The target is a hemin receptor from Azospirillaceae: MMSPKNIEMVTVSFGRLALSKAKVADDFYNRLFEIDPSLRKLFKSDMKAQGEKLMMTMSIAVSNLKNPNAIRNTVVNLGKRHVTYGVTKKDYQTVAQALLFAIEKNLGDAFTPEIKTAWVEMYTVVAGMMQEAA

The starting binder is a nanobody: QVQLVESGGGVVQPGRSLRLSCAASGFTSGFYRMGWYRQAPGKQRELVASIYSIADYTNYADSVKGRFTISRDNSKNTMYLQMNSLKPEDTAVYYCAKTRSGYSLDDFYWGQGTQVTVSS

Predicted structure:
């Protein structure tokens, strides 16, 4: 469970990111495919729809950081789908890099080391739950 | 079961270096955070440095930035803390810690601690 301070930092900074969610999603996917072009095959549908799903999933995760067990079944089921698609531990690392890049780009000077640490903790929690499904 | 064993502590003069090791066994796979904490007499245990398995992200307390470096060697299941330019205020028992699961960042396995003393 994340500290109350880090939960607050993620929650507040996500509120800023949600004001430009289409751009955040675009920055994430562009960076993701720049790092590993082979991942594009995992995203066969409309990228606008994928971006909306990403931001909705992030919203749900952020809203439940005080009680992550409340979304455990949802996150575990997402992890099971990732295993079905062949998602690996290396792919979770690539996702983390792309996500942090998109957050930094869209927060600018507000992306402090403390904010970065809080987001790394949040992603570690969520990815950890997804990996438990594997 | 997870076990953490620290080594490398000792008595050194100010300005010198020490390298702490944390040998870990019983690890399950997954994402986790490891770190070094320290506790001086009469004070609360405080975070010194952490390393996250995801993104290989590291973080440091302000008092040690630029002097200490945390690292890990996954082939040896060992975490290190390189402590350069040691000061008397670095004197403490240093503890290795690892999260018990990837989705719990405040529940730790702890090592037994290793004493670091910086004095003339």
């Amino acid at each position: 469970m994340m500290s109350p301070k880090n939960i607050e930092m993620v929650t507040v900074s996500f509120g800023r990111l949600a004001l430009s969610k289409a751009k955040v999603a675009d920055d994430f996917y562009n960076r993701l495919f720049e790092i590993d072009p082979s991942l594009r095959k995992l995203f066969k549908s409309d990228m606008k729809a994928q971006g909306e799903k990403l931001m909705m999933t992030m919203s749900i995760a952020v809203s439940n950081l005080k009680n992550p067990n409340a979304i455990r079944n949802t996150v575990v089921n997402l992890g099971k789908r990732h295993v079905t698609y062949g998602v690996t531990k290396k792919d979770y690392q690539t996702v983390a890099q792309a996500l942090l890049f998109a957050i930094e780009k869209n927060l600018g000077d507000a992306f402090t080391p403390e904010i970065k640490t809080a987001w790394v903790e949040m992603y570690t929690v969520v990815a950890g739950m997804m990996q438990e499904a594997a | 079961q997870v076990q953490l064993v620290e080594s490398g502590g000792g008595v050194v003069q100010p300005g010198r270096s020490l390298r702490l090791s944390c040998a870990a066994s019983g690890f399950t796979s997954g994402f986790y955070r490891m770190g070094w904490y320290r506790q001086a007499p009469g004070k609360q245990r405080e975070l010194v440095a952490s390393i996250y398995s995801i993104a290989d992200y590291t973080n440091y307390a302000d008092s040690v930035k630029g002097r200490f470096t945390i690292s890990r060697d996954n082939s040896k299941n060992t975490m290190y803390l390189q402590m350069n330019s040691l000061k008397p205020e670095d004197t403490a028992v240093y503890y290795c810690a690892k999260t018990r699961s990837g989705y719990s960042l405040d529940d730790f396995y702890w090592g037994q601690g290793t004493q670091v003393t910086v004095s003339s």

The site is mostly helical, with the target's nonpolar Ala96, Val120 and Val125 lying among polar residues such as Lys89, Gln93 and Glu121. The nanobody meets it with three loops: CDR1 supplies Phe31 and Arg33, CDR2 the stretch from Tyr52 to Tyr57, and CDR3 Tyr103 and Leu105. Numbering is sequential along each chain and follows no antibody scheme.

Every structure and outcome here is computed, not measured. Each round mutates the best design so far, called the template, and is judged against it.

What does Asn59His+Gly102Ile+Tyr103Phe do to binding?

Prediction: It weakens binding greatly. In the template, Tyr103 hydrogen-bonds to target Arg72, while Asn59 and Gly102 only graze the surface. Phenylalanine lacks tyrosine's hydroxyl, and isoleucine adds bulk near target Val125 and Gly128. Either could hurt, but the variant cannot be placed reliably and no mutation is isolated.

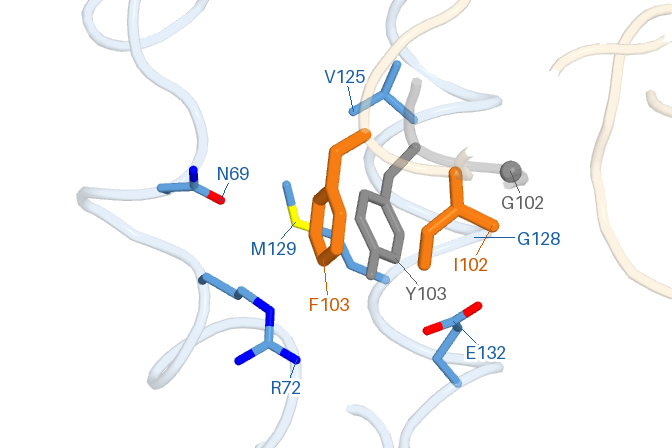
Tyr103Phe and Gly102Ile near target Arg72, Val125 and Gly128, with old side chains gray, new ones orange and target residues blue. Throughout, dashed lines are the polar contacts of just the one model drawn; the discussion ignores those that don't recur across predictions.

Is the Tyr52Asn variant better, worse or a tie?

Prediction: Far worse. Tyr52 lies against target Val120 and Glu121 and hydrogen-bonds to the glutamate. Asparagine is probably too short to do both jobs, though no dependable model of the complex emerges.

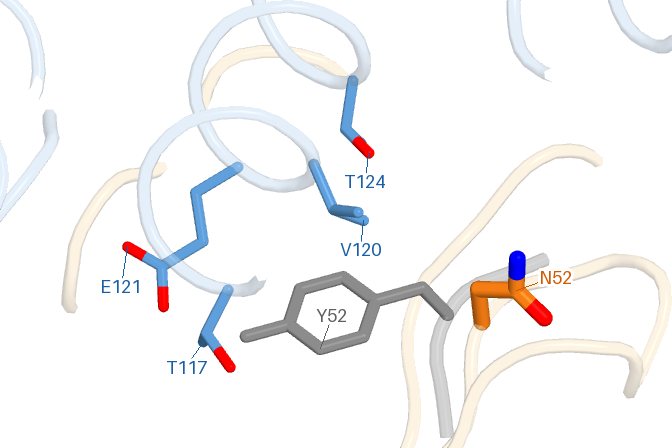
Tyr52Asn, laid onto the template's pose, beside target Val120 and Glu121.

Does Ile54Tyr+Tyr57Gln weaken the interaction?

Prediction: Yes, severely. Ile54 nestles among target Gln93, Ala96 and Tyr123, while Tyr57 covers target Lys116, Thr117 and Val120. The new arrangement is uncertain, but one mutation may crowd a snug spot while the other removes a broad aromatic contact.

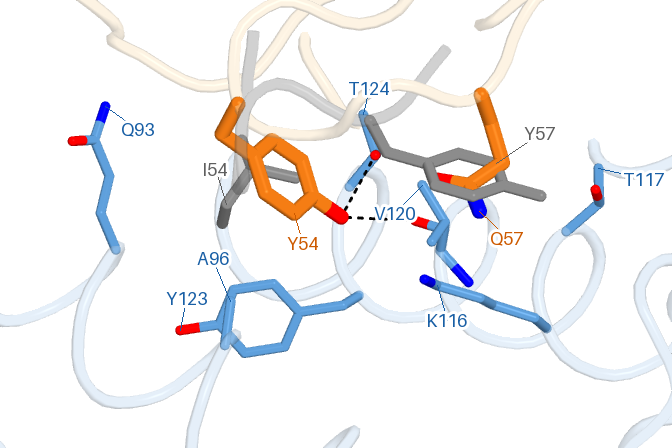
Ile54Tyr and Tyr57Gln with target Gln93, Ala96, Thr117 and Tyr123.

What happens to binding with Leu105Gly?

Prediction: It becomes much weaker. Leu105 rests on target Glu121 and Val125, and the glycine variant finds no convincing placement. In this template, losing the side chain and loosening the backbone may leave CDR3 poorly supported.

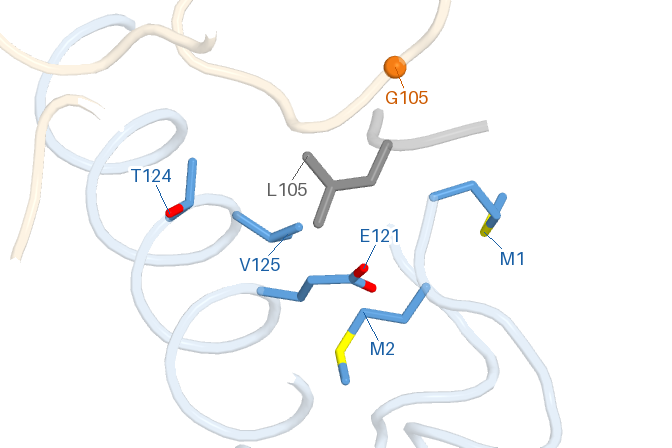
Leu105Gly near target Met1, Glu121 and Val125.

Which label fits Phe31Ile+Tyr57Lys: better, worse or tie?

Prediction: Worse. Ile31 keeps the ring's contacts with target Tyr92, Ala127 and Gln131 but trades Lys89 for Thr124. Lys57 still hydrogen-bonds to target Thr117 but leaves Lys116, perhaps through charge repulsion. Elsewhere, binder Tyr52 gains target Thr124, and binder Arg33 loses its salt bridge to target Glu121.

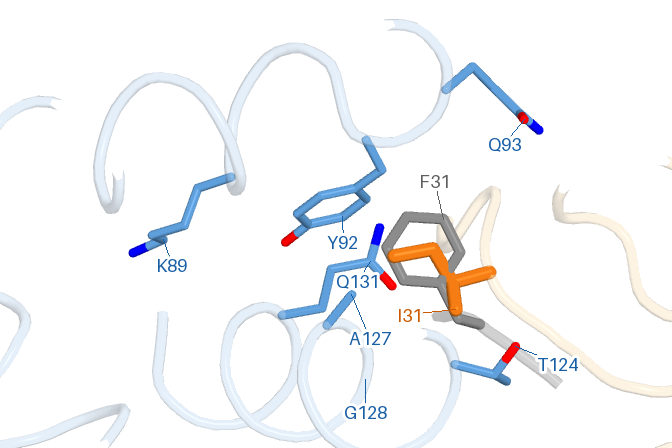
Phe31Ile among target Lys89, Tyr92, Ala127 and Gln131.

Does Ala55His loosen the nanobody's hold?

Prediction: Yes, by a wide margin. Ala55 hydrogen-bonds to target Gln93 through its backbone, which histidine could do in principle. The rigid, polar ring may suit this spot poorly, but there is no trustworthy pose to confirm that.

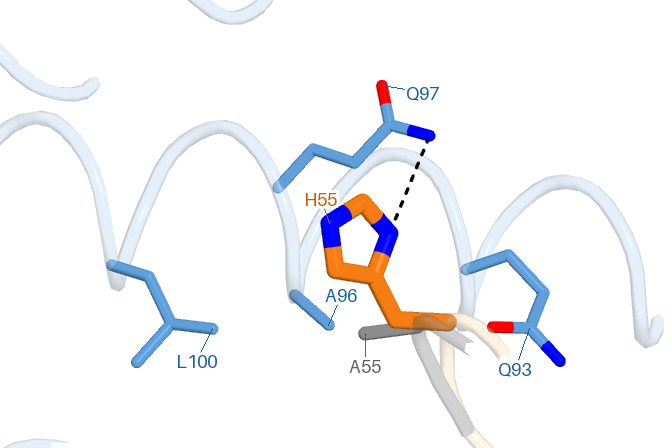
Ala55His beside target Gln93, Ala96 and Gln97.

How does Tyr52Leu affect binding?

Prediction: It weakens binding sharply. Leucine offers nonpolar surface for target Val120 but no hydroxyl for Glu121, and its contacts are unresolved. Together with the asparagine result, this suggests that the position benefits from tyrosine's reach and flat ring, possibly also its hydroxyl.

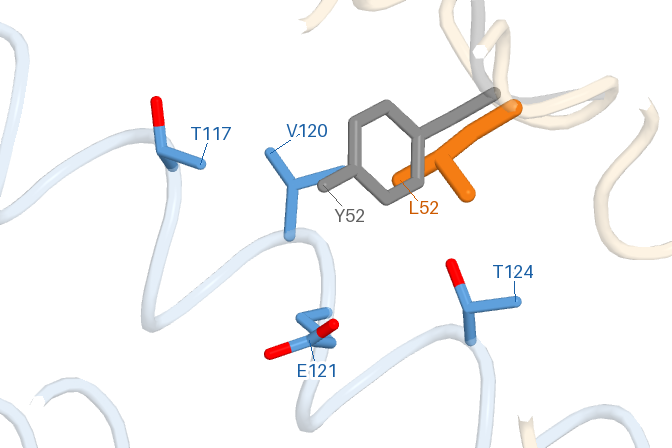
Tyr52Leu near target Val120, Glu121 and Thr124.

Better, worse or tie for Ser53Asn+Ile54Met+Tyr103Met?

Prediction: Much worse. The template's Ser53 backbone bonds to target Gln93, Ile54 fits beside it, and Tyr103 spans target Arg72, Val125, Met129 and Glu132. Flexible methionines may replace those firmer shapes poorly, but with three mutations and no settled pose, the cause stays open.

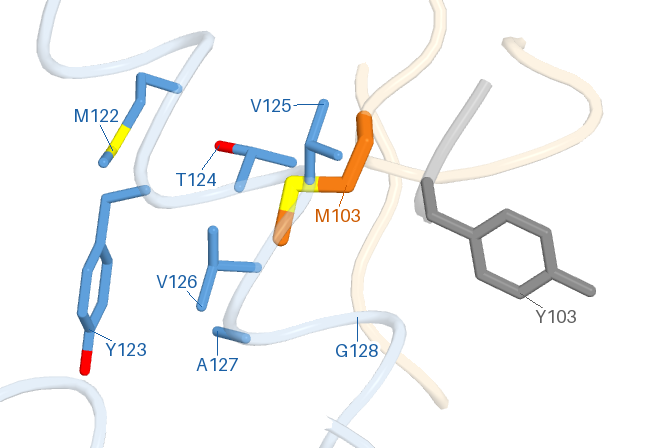
Tyr103Met, laid onto the template's pose, with target Thr124, Val125 and Gly128.

Does Leu105Val weaken the interaction?

Prediction: Yes, though less than glycine does. Valine is nonpolar but shorter, so it may only partly replace leucine against target Glu121 and Val125 in this template. Its placement is too uncertain to tell.

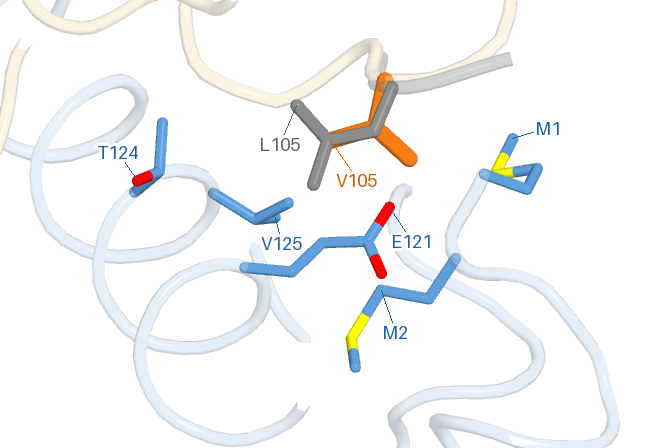
Leu105Val beside target Glu121 and Val125.

What does Ala55Leu do to binding?

Prediction: It strengthens binding greatly. Leu55 keeps the backbone hydrogen bond to target Gln93 and adds packing against target Ala96 and Gln97. A pliable, nonpolar side chain apparently covers surface that alanine leaves bare and histidine suits poorly. This variant becomes the template.

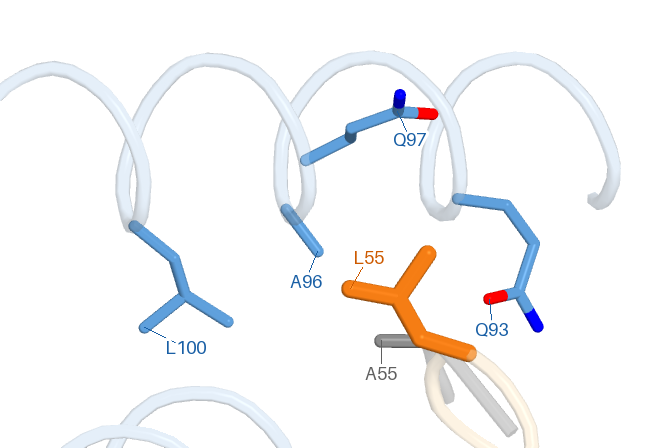
Ala55Leu beside target Gln93, Ala96 and Gln97.

Does Phe31Arg+Leu55Ile come out better, worse or tied?

Prediction: Far worse. Arg31 makes no lasting contact where phenylalanine stretches from target Lys89 to Gln131. Ile55, branched nearer the backbone, keeps target Ala96 but exchanges Gln97 and the Gln93 hydrogen bond for Val120 and Tyr123. The binder's Arg33 salt bridge and Ser53 backbone bond also vanish, suggesting a wider shift that either mutation could cause.

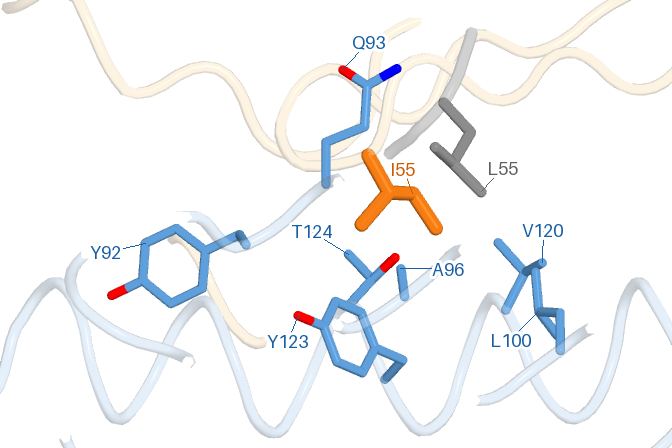
Leu55Ile among target Gln93, Ala96, Val120 and Tyr123.

Does Arg33Met+Ser53Asp+Asp107Pro weaken the interaction?

Prediction: No, the interaction tightens. Met33 gives up the salt bridge to target Glu121, while Asp53 forms one with target Lys89 and retains the backbone bond to Gln93. Binder position 107 has no stable contact before or after. In CDR3, the Gly102 backbone gains a hydrogen bond to target Arg72, as Tyr103 releases target Met1, Met129 and Glu132. The new charge pair plausibly helps, but the credit cannot be divided. All three mutations enter the template.

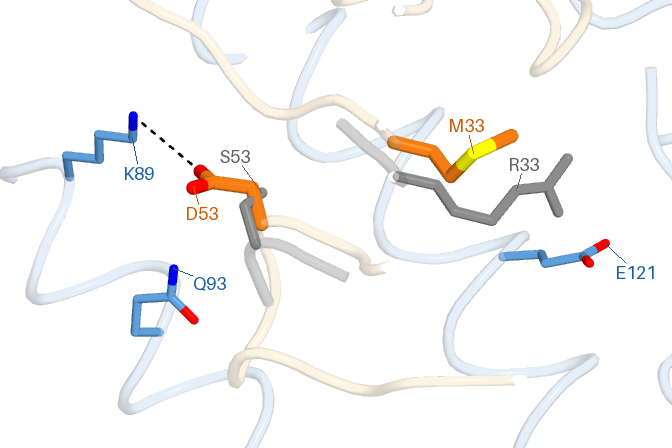
Ser53Asp and Arg33Met with target Lys89, Gln93 and Glu121.

What is the effect of Phe31Asn+Ile54Thr+Tyr103Leu on binding?

Prediction: It weakens binding greatly. In this template, Phe31 covers its broad patch, Ile54 sits against target Val120, Tyr123 and Thr124, and Tyr103 merely brushes the target. Smaller, polar residues at 31 and 54 probably sacrifice nonpolar packing, although the variant yields no reliable complex.

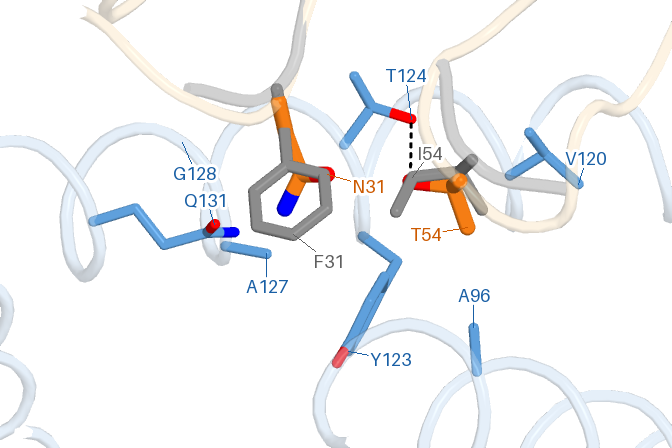
Phe31Asn and Ile54Thr near target Val120, Tyr123, Ala127 and Gln131.

How should we tag Phe31Ile+Leu55Ala+Pro107Asp: better, worse or tie?

Prediction: Far worse. Ile31 loses target Lys89 and Gly128, though it adds Thr124 and a backbone bond to Gln131. Ala55 touches target Val120 in place of Gln93, Ala96 and Gln97, and Asp107 stays unengaged. Binder Ile54 picks up target Tyr92 and Gln93, while binder Gly102 loses its bond to target Arg72. Earlier rounds make the loss of leucine a likely contributor.

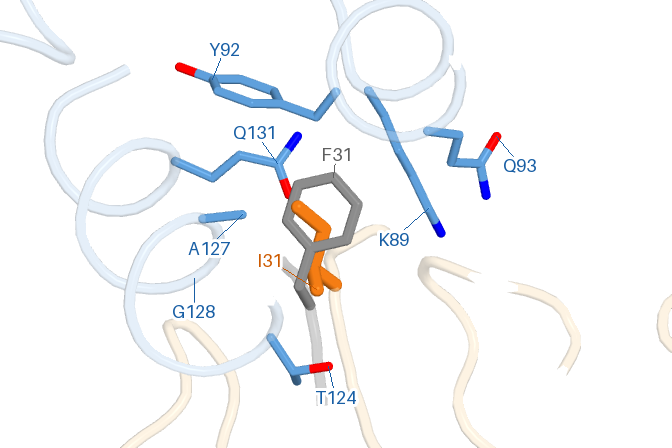
Phe31Ile with target Lys89, Thr124, Gly128 and Gln131.

Is the interaction weaker with Ser29Phe+Tyr57Asn?

Prediction: Yes, much weaker. Ser29 only skims target Gln131, whereas Tyr57 lies across target Lys116, Thr117 and Val120 and hydrogen-bonds to the threonine. Asparagine may fall short of that patch, or the added phenylalanine may disturb CDR1. No clear pose separates these possibilities.

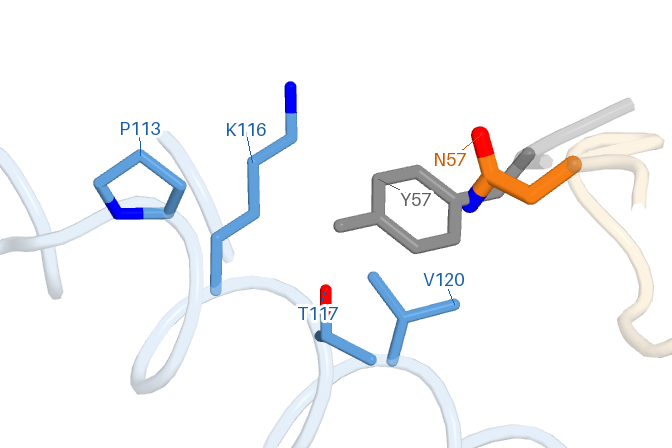
Tyr57Asn near target Lys116, Thr117 and Val120.

What does Asp56Asn+Leu105Gly do to binding?

Prediction: It strengthens binding. Gly105 gives up leucine's packing against target Glu121 and Val125 and makes a backbone-to-backbone hydrogen bond with target Met1. Binder position 56 has no persistent contact in either form. Binder Tyr52 gains target Thr124 but loses its hydrogen bond to Glu121, and binder Asp53 loses its salt bridge. Glycine alone is very costly in the starting design, so its effect seems to depend on Asn56, the mutations adopted since, or both. The pair is carried forward.

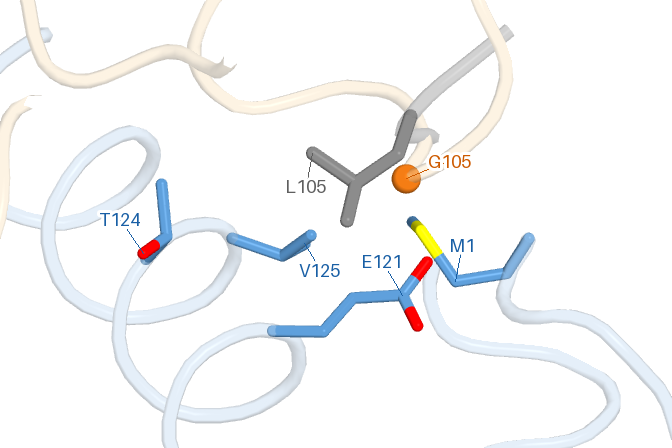
Leu105Gly with target Met1, Glu121 and Val125.

The best design overall carries Arg33Met+Ser53Asp+Ala55Leu+Asp56Asn+Leu105Gly+Asp107Pro. Its interface is modelled with confidence, and it is predicted to bind far better than the start.

Its sequence is: QVQLVESGGGVVQPGRSLRLSCAASGFTSGFYMMGWYRQAPGKQRELVASIYDILNYTNYADSVKGRFTISRDNSKNTMYLQMNSLKPEDTAVYYCAKTRSGYSGDPFYWGQGTQVTVSS

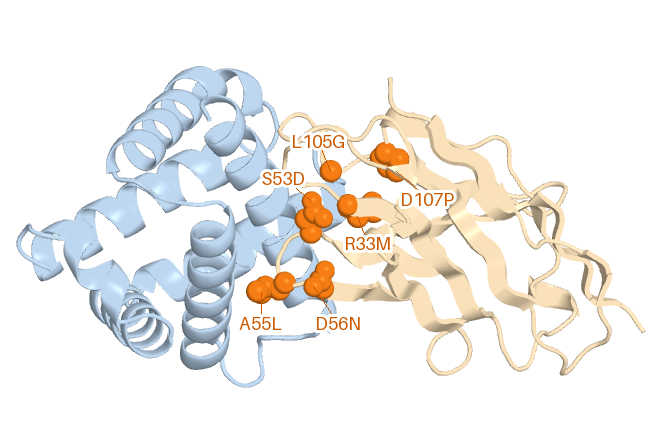
The final complex, with the target pale blue, the binder pale orange and side chains that differ from the start as orange spheres.

So what does this target want from a binder? The predictions favor aromatic and nonpolar side chains laid along its helices. The clearest gain is leucine at binder position 55, against target Ala96 and Gln97. Tyr52, over target Val120 and Glu121, does far better than asparagine or leucine. Phe31 near target Tyr92, Ile54 against target Tyr123, and Tyr57 at target Thr117 also appear to carry the interface, although they are only ever mutated in combination.

Around that core, the predictions favor backbone hydrogen bonds, from binder positions 53 and 55 to target Gln93 and from the CDR3 glycines to target Arg72 and Met1. Salt bridges look negotiable, since the best design keeps neither of those seen along the way. The models argue against histidine at 55, against replacing the core rings with smaller or charged side chains, and against trimming Leu105 unless the loop can find other support.